Target, an OsmC family protein from Actinomycetes: MGYAACFGTTLALLGQRGKLRADDAEIDSSVTLIPTDGGRFELGVDLRISLPSVTGEQAVGLVETAHQICPYSNATRGNIDVTLVVNGTRL

Starting antibody Fv, numbered sequentially along its heavy chain (HC) and light chain (LC): VH: EVKLVESGGGLVKPGGSLKLSCAASGFTIKKYFMSWVRQTPEKRLEWVATIGLSGTLIYSLDSVKGRFTFFRDNARNTLYLQMSSLRSEDTAMYFCSRVGDYLILDYWGQGTLVTVSS VL: DVLMTQTPLSLPVGLGDQASISCRSSQSLDLFPDLTFLEWYLQKPGQSPKLLIYKASNRFSGVPDRFSGSGSGTDFTLKISRVEAEDLGVYYCFQNLHYPYTFGGGTKLEIK

This is the structural model for those sequences.
Amino acid sequence: MGYAACFGTTLALLGQRGKLRADDAEIDSSVTLIPTDGGRFELGVDLRISLPSVTGEQAVGLVETAHQICPYSNATRGNIDVTLVVNGTRL
Amino acid sequence: EVKLVESGGGLVKPGGSLKLSCAASGFTIKKYFMSWVRQTPEKRLEWVATIGLSGTLIYSLDSVKGRFTFFRDNARNTLYLQMSSLRSEDTAMYFCSRVGDYLILDYWGQGTLVTVSS
Amino acid sequence: DVLMTQTPLSLPVGLGDQASISCRSSQSLDLFPDLTFLEWYLQKPGQSPKLLIYKASNRFSGVPDRFSGSGSGTDFTLKISRVEAEDLGVYYCFQNLHYPYTFGGGTKLEIK
Repeated sequence: MGYAACFGTTLALLGQRGKLRADDAEIDSSVTLIPTDGGRFELGVDLRISLPSVTGEQAVGLVETAHQICPYSNATRGNIDVTLVVNGTRL
Repeated sequence: EVKLVESGGGLVKPGGSLKLSCAASGFTIKKYFMSWVRQTPEKRLEWVATIGLSGTLIYSLDSVKGRFTFFRDNARNTLYLQMSSLRSEDTAMYFCSRVGDYLILDYWGQGTLVTVSS
Repeated sequence: DVLMTQTPLSLPVGLGDQASISCRSSQSLDLFPDLTFLEWYLQKPGQSPKLLIYKASNRFSGVPDRFSGSGSGTDFTLKISRVEAEDLGVYYCFQNLHYPYTFGGGTKLEIK
């Protein structure tokens, strides 16, 4: 929802600054309920990022950097399990 | 406690090479982006490069591209900077820094001095 | 490159006075309206720089509340409400939104 949109905007802006085309990024997000002790649940977030115009290490670096600066990433770090997949590669 | 210690600086002639080290303790570098920042004799601060979790160069100054190689050794908890084709304008105190959320430079080492002079 | 212009270059103050340092950037440092990539660092004599303020107005852990940062877009201010001797040194603003990341030229805070 908001996470995917925020992350996508962050990627596009970072790509522009690094002269990498990232405004064509497609982000598929999903939320998973993870059972824990006592019948409670925790949230897991999967972000699957397609960067069709950026390959290899540059795509990894771009997604890692977006994950360092996106407000949702900073709000979830250390609390919610967030999995990033970029162009089929899990980070 | 978080600590960073740079070493490997020295006096070299233009065109020379040096390898800088940044030894970390109190945290594991594999979980953090790391940066190099340098300070010129005129006390101007200049960001040099940021290295991502996978060791990938995120970005560096254009003026050092092709001359500086950045890498990390997570097993030794140490960041490295290999410099070649050094120029007089590379003369500076070189700091490594840990990169936190929002790309902040939250901990810095004491620096190691590189002097490029004929 | 984003030019970071600090004023003044040198700021003599009396102990206990308020100090105010300006930083202006040649481009906006806002990624989103409430997310600004402007930081302030202090380098005391003989030491490495230390983070004071991030996101324009957030104090880093352990930084006294007499330090406050403000501003957005291209205009930023660091204020010290009551200068103490330990505050002497050179203050640098820094942007980490646009590659290459750039520092201001510094403002030396000194006792008059």

All structures and effects on binding described here are computed, not measured.

## Candidate 1

Which is predicted to bind more tightly, HC Leu103→Phe + LC Tyr99→Arg or the starting design, our first reference?

Result: The reference. HC Leu103, in CDR-H3, rests against target Gln68 and Ile69, while LC Tyr99 grazes target Thr65. The candidate cannot be placed reliably, so crowding by the larger phenylalanine is only a possibility.

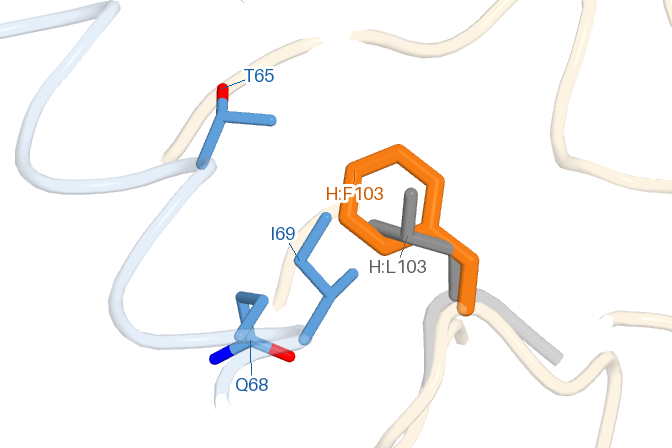
HC Leu103→Phe beside target Thr65, Gln68 and Ile69, with the old side chain gray, the new orange and target residues blue. Only one of the repeated predictions is pictured each time, with dashes for its possible hydrogen bonds; some don't hold up in repeat predictions, and the text doesn't count them.

## Candidate 2

Is HC Tyr102→Leu + LC His98→Trp a stronger or weaker binder than the reference?

Result: Weaker, by prediction. HC Tyr102 shares a backbone hydrogen bond with target Gln68 and leans on Asn74; LC His98 meets target Arg17. With no dependable structure for the candidate, neither mutation can be singled out.

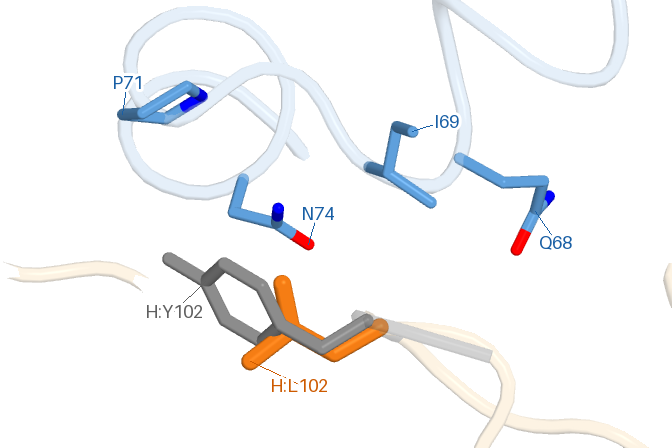
HC Tyr102→Leu near target Gln68, Ile69, Pro71 and Asn74.

## Candidate 3

Does HC Tyr32→Arg + HC Thr56→Ile weaken or strengthen the predicted grip?

Result: It strengthens it, and this becomes the reference. In CDR-H2, HC Ile56 keeps threonine's contact with target Glu57 and adds Val60, although LC Leu97 loosens from target Arg17. Neither residue at HC 32 steadily touches the target, so the added hydrophobic packing is a plausible explanation.

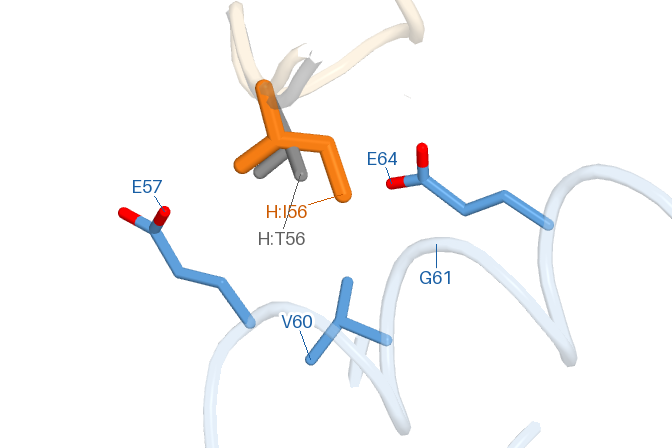
HC Thr56→Ile near target Glu57, Val60, Gly61 and Glu64.

## Candidate 4

Where does HC Tyr59→Glu + LC Leu97→Val land relative to the reference?

Result: Above it in predicted binding, and both mutations stay. In CDR-L3, valine settles against target Arg17, which leucine only brushed; HC 59 makes no lasting contact either way. HC Ser54 gains hydrogen bonds to target Glu64, and LC Phe32 trades target Cys6 for Leu13. These gains may outweigh target Arg17 losing its hydrogen bond with LC His98 and its packing with LC Tyr99.

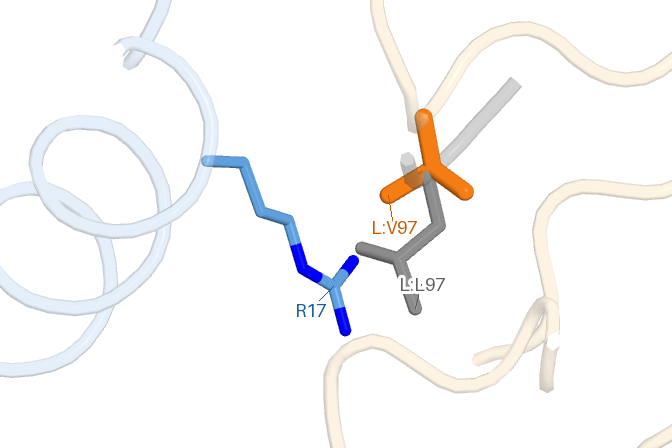
LC Leu97→Val beside target Arg17.

## Candidate 5

Compare HC Asp101→Tyr + HC Leu103→Trp with the reference: which is expected to bind more tightly?

Result: The reference, by far. Tyrosine removes the charge behind HC Asp101's salt bridge to target Arg77, and tryptophan may be too bulky for leucine's place on target Gln68 and Ile69. The candidate's own placement is too uncertain to confirm either explanation.

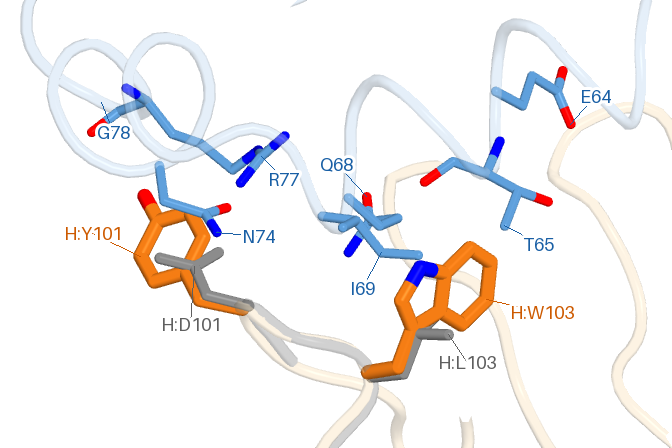
HC Asp101→Tyr + HC Leu103→Trp, laid onto the reference's pose near target Gln68, Ile69, Asn74 and Arg77.

## Candidate 6

Is HC Leu103→Val + LC Leu31→Met predicted to be stronger or weaker than the reference?

Result: Weaker. The shorter HC Val103 keeps target Ile69 but loses Gln68. In CDR-L1, methionine touches target Ile69 instead of Leu13, while LC Phe32 gains contacts and LC Leu35 leaves target Pro71. The rearrangement apparently fails to replace what the original leucines supply.

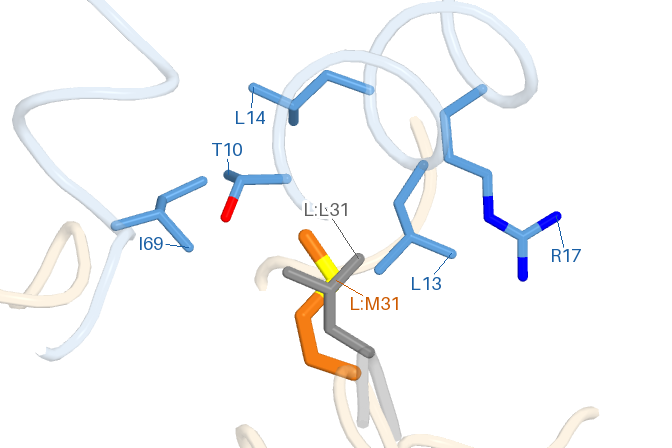
LC Leu31→Met near target Leu13, Leu14 and Ile69.

## Candidate 7

Does HC Leu103→Val + LC Leu31→Gly tighten or loosen the modelled grip?

Result: It loosens it greatly. No trustworthy binding arrangement emerges. Only LC 31 differs from candidate 6, so the larger setback points to glycine, which has no side chain to cover target Leu13 and may make the loop too flexible.

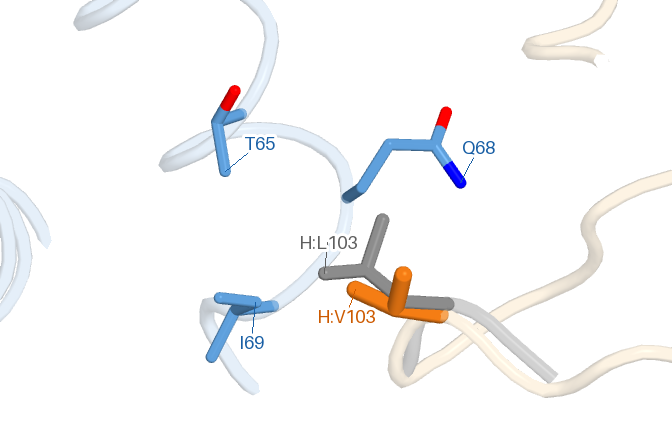
HC Leu103→Val beside target Thr65, Gln68 and Ile69.

## Candidate 8

Where does HC Gly52→His + HC Leu103→Asp stand against the reference?

Result: Far below it in predicted binding. Histidine adds bulk where HC Gly52 skims target Glu64, and aspartate puts a charge where leucine covers the nonpolar target Ile69. Either could be costly, but the new contacts cannot be established.

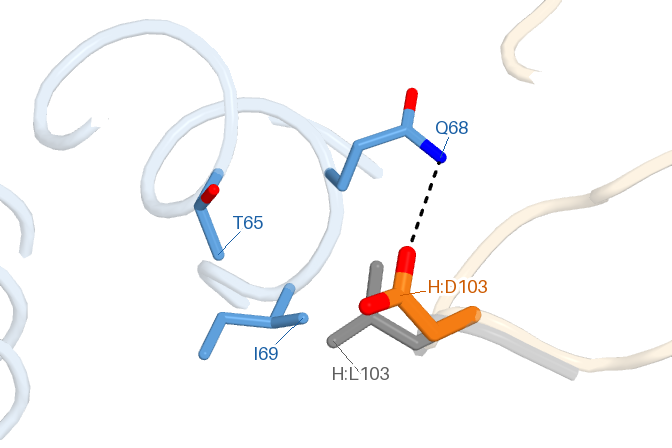
HC Leu103→Asp beside target Thr65, Gln68 and Ile69.

## Candidate 9

Which is predicted to bind more tightly, LC Leu31→Phe + LC Val97→Asp or the reference?

Result: The candidate, which becomes the reference. Where LC Leu31 reached only target Leu13, phenylalanine spans Thr10, Leu13, Leu14, Arg17 and Ile69. LC Asp97 replaces simple packing on target Arg17 with a salt bridge and a backbone hydrogen bond, and LC Phe32 picks up target Thr10. Broader nonpolar coverage and charge pairing may both contribute.

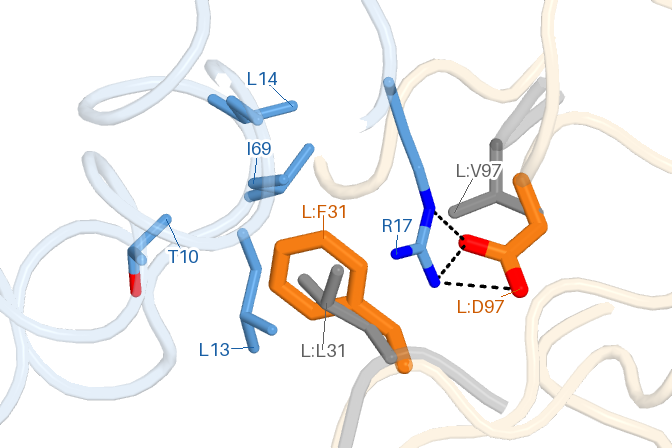
LC Leu31→Phe + LC Val97→Asp near target Thr10, Leu13, Leu14, Arg17 and Ile69.

## Candidate 10

Is LC Asp30→Gly + LC Phe31→Asp a stronger or weaker binder than the reference?

Result: Weaker, as modelled. LC Asp31 forms a salt bridge with target Arg17 but gives up the rest of the ring's contacts, and LC Gly30 loses aspartate's faint touch on that arginine. Although neighboring residues adjust, another charge pair seems a poor exchange for hydrophobic coverage.

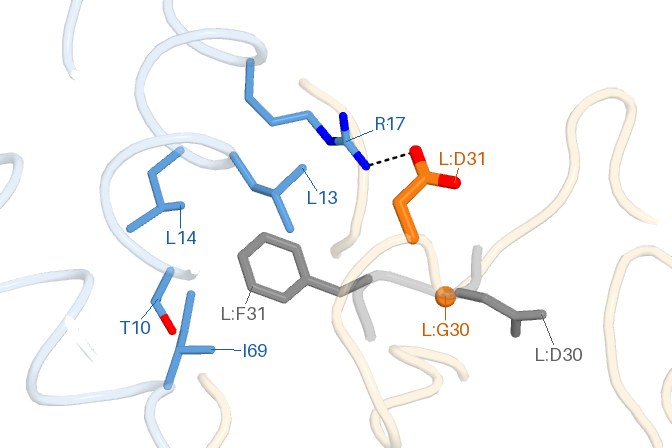
LC Asp30→Gly + LC Phe31→Asp near target Leu13, Leu14 and Arg17.

## Candidate 11

Does HC Phe33→Tyr + LC Leu35→Gln weaken or strengthen the predicted hold?

Result: It weakens it sharply. In CDR-H1, tyrosine retains the packing on target Glu64, Thr65 and Gln68 and adds hydrogen bonds to the first two. LC 35 stays in marginal contact, with target Ile69 and now Pro71. These contacts do not explain the drop.

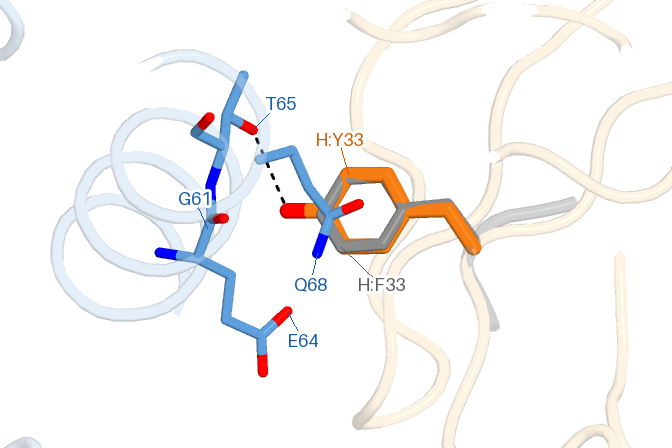
HC Phe33→Tyr near target Gly61, Glu64, Thr65 and Gln68.

## Candidate 12

Where does HC Val99→Thr + HC Tyr102→Asn land relative to the reference?

Result: Above it in computed binding, so it takes over as the reference. HC Asn102 preserves the backbone hydrogen bond with target Gln68 and exchanges tyrosine's packing on Ile69 and Asn74 for a hydrogen bond to Asn74. HC Thr99 just reaches target Gln68, where valine had no stable contact. Small polar groups may suit these target amides.

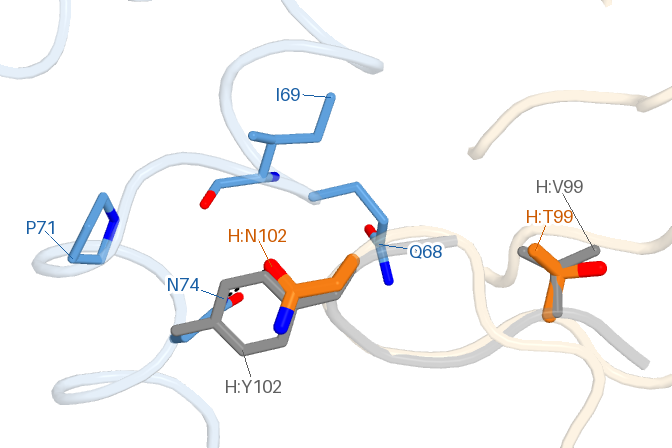
HC Val99→Thr + HC Tyr102→Asn near target Gln68, Ile69 and Asn74.

## Candidate 13

Compare HC Phe33→Asn + LC Phe32→Glu with the reference: which binds more tightly?

Result: Neither; they look equivalent in prediction, and the reference stays. HC Asn33 keeps target Gln68 and swaps packing on Glu64 and Thr65 for a hydrogen bond to Glu64's backbone. LC Glu32 keeps target Leu13 but loses Thr9 and Thr10. Among other shifts, HC Arg32 meets the like-charged target Arg77. Gains and losses may roughly cancel.

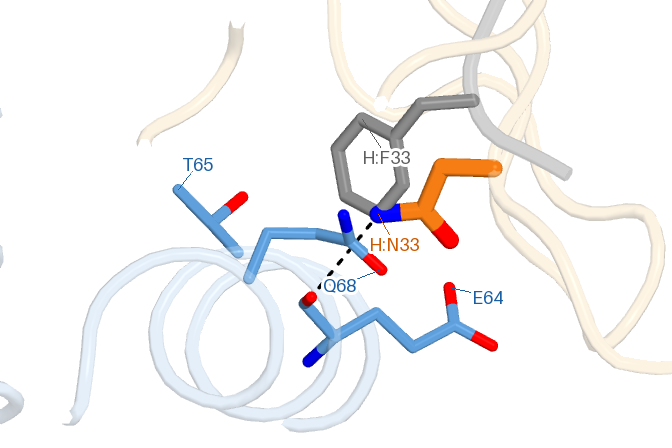
HC Phe33→Asn beside target Glu64, Thr65 and Gln68.

## Candidate 14

Is HC Asp101→Val + LC Phe37→Ala expected to be stronger or weaker than the reference?

Result: Weaker. Valine still touches target Asn74 but cannot form the salt bridge to Arg77, and alanine loses phenylalanine's contact with target Ile69. HC Gly100's backbone hydrogen bond to target Gln68 also disappears. Any of these losses could matter.

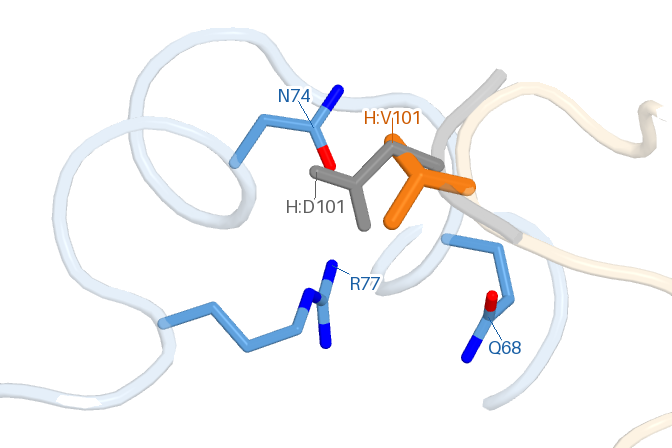
HC Asp101→Val near target Gln68, Asn74 and Arg77.

## Candidate 15

Does LC Phe31→Leu + LC Asp97→Leu strengthen or weaken the modelled grip?

Result: It weakens it greatly. With both starting residues restored, LC 31 reaches only target Leu13, and LC 97 lies against target Arg17 without the salt bridge or backbone hydrogen bond. LC Phe32 also loses target Thr10. This supports the reading of candidate 9, again without separating the two positions.

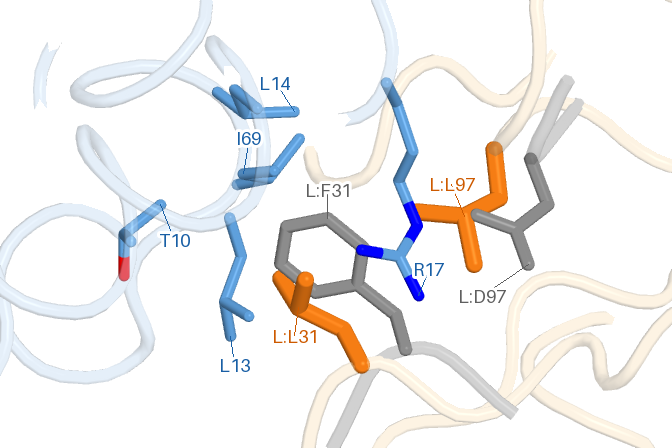
LC Phe31→Leu + LC Asp97→Leu near target Thr10, Leu13 and Arg17.

## Candidate 16

Where does HC Gly52→Asn + HC Ile58→Thr stand against the reference?

Result: Below it in predicted binding. Asparagine packs against and hydrogen-bonds to target Glu64, which glycine hardly reached. Threonine loses isoleucine's contact with target Gly61 and only grazes Thr65. The lost packing, or strain from replacing glycine, may outweigh the new bond.

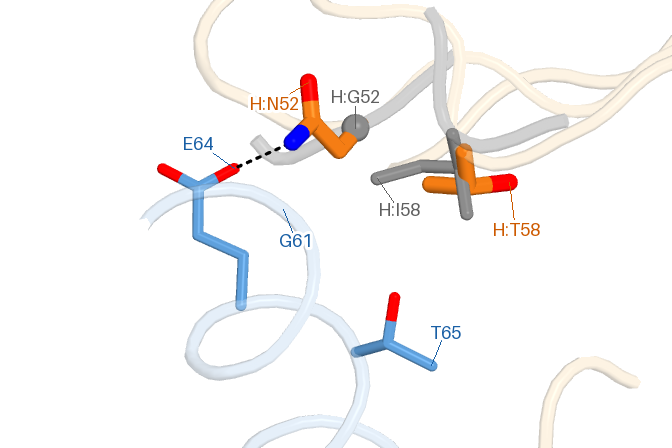
HC Gly52→Asn + HC Ile58→Thr near target Gly61, Glu64 and Thr65.

## Which design comes out best?

Candidate 12 does, with predicted binding far better than the start. It carries HC Tyr32→Arg + HC Thr56→Ile + HC Tyr59→Glu + HC Val99→Thr + HC Tyr102→Asn + LC Leu31→Phe + LC Leu97→Asp.

Its sequence: VH: EVKLVESGGGLVKPGGSLKLSCAASGFTIKKRFMSWVRQTPEKRLEWVATIGLSGILIESLDSVKGRFTFFRDNARNTLYLQMSSLRSEDTAMYFCSRTGDNLILDYWGQGTLVTVSS VL: DVLMTQTPLSLPVGLGDQASISCRSSQSLDFFPDLTFLEWYLQKPGQSPKLLIYKASNRFSGVPDRFSGSGSGTDFTLKISRVEAEDLGVYYCFQNDHYPYTFGGGTKLEIK

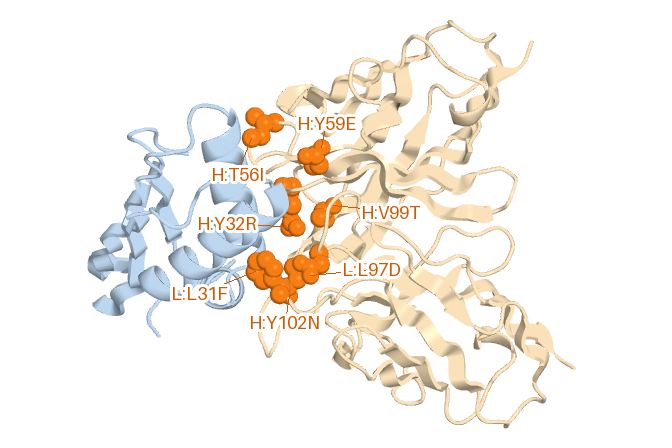
The final complex, with the target pale blue, the binder pale orange and side chains that differ from the start as orange spheres.

## What does this target want from a binder?

Because the mutations come in pairs, most single-position preferences are inferences. On the light chain, the predictions favor phenylalanine at LC 31, spread over the target patch around Leu13, Leu14 and Ile69, together with aspartate at LC 97 facing target Arg17. LC Phe37 adds cover on target Ile69.

On the heavy chain, they favor aspartate at HC 101 for target Arg77, a small amide at HC 102 for target Asn74, and leucine at HC 103 on target Gln68 and Ile69. Isoleucines at HC 56 and 58 suit the target helix around Val60 and Gly61, while HC Leu53 and Ser54 hydrogen-bond to target Glu64. HC Phe33 and LC Phe32 also line the interface, though one polar pair replaces them at no clear cost.

The predictions argue against shrinking LC Phe31, removing either salt-bridging aspartate, enlarging HC Gly52, or making HC Leu103 larger, smaller or charged. They also disfavor HC Tyr33 with LC Gln35, where extra hydrogen bonds accompany much weaker computed binding.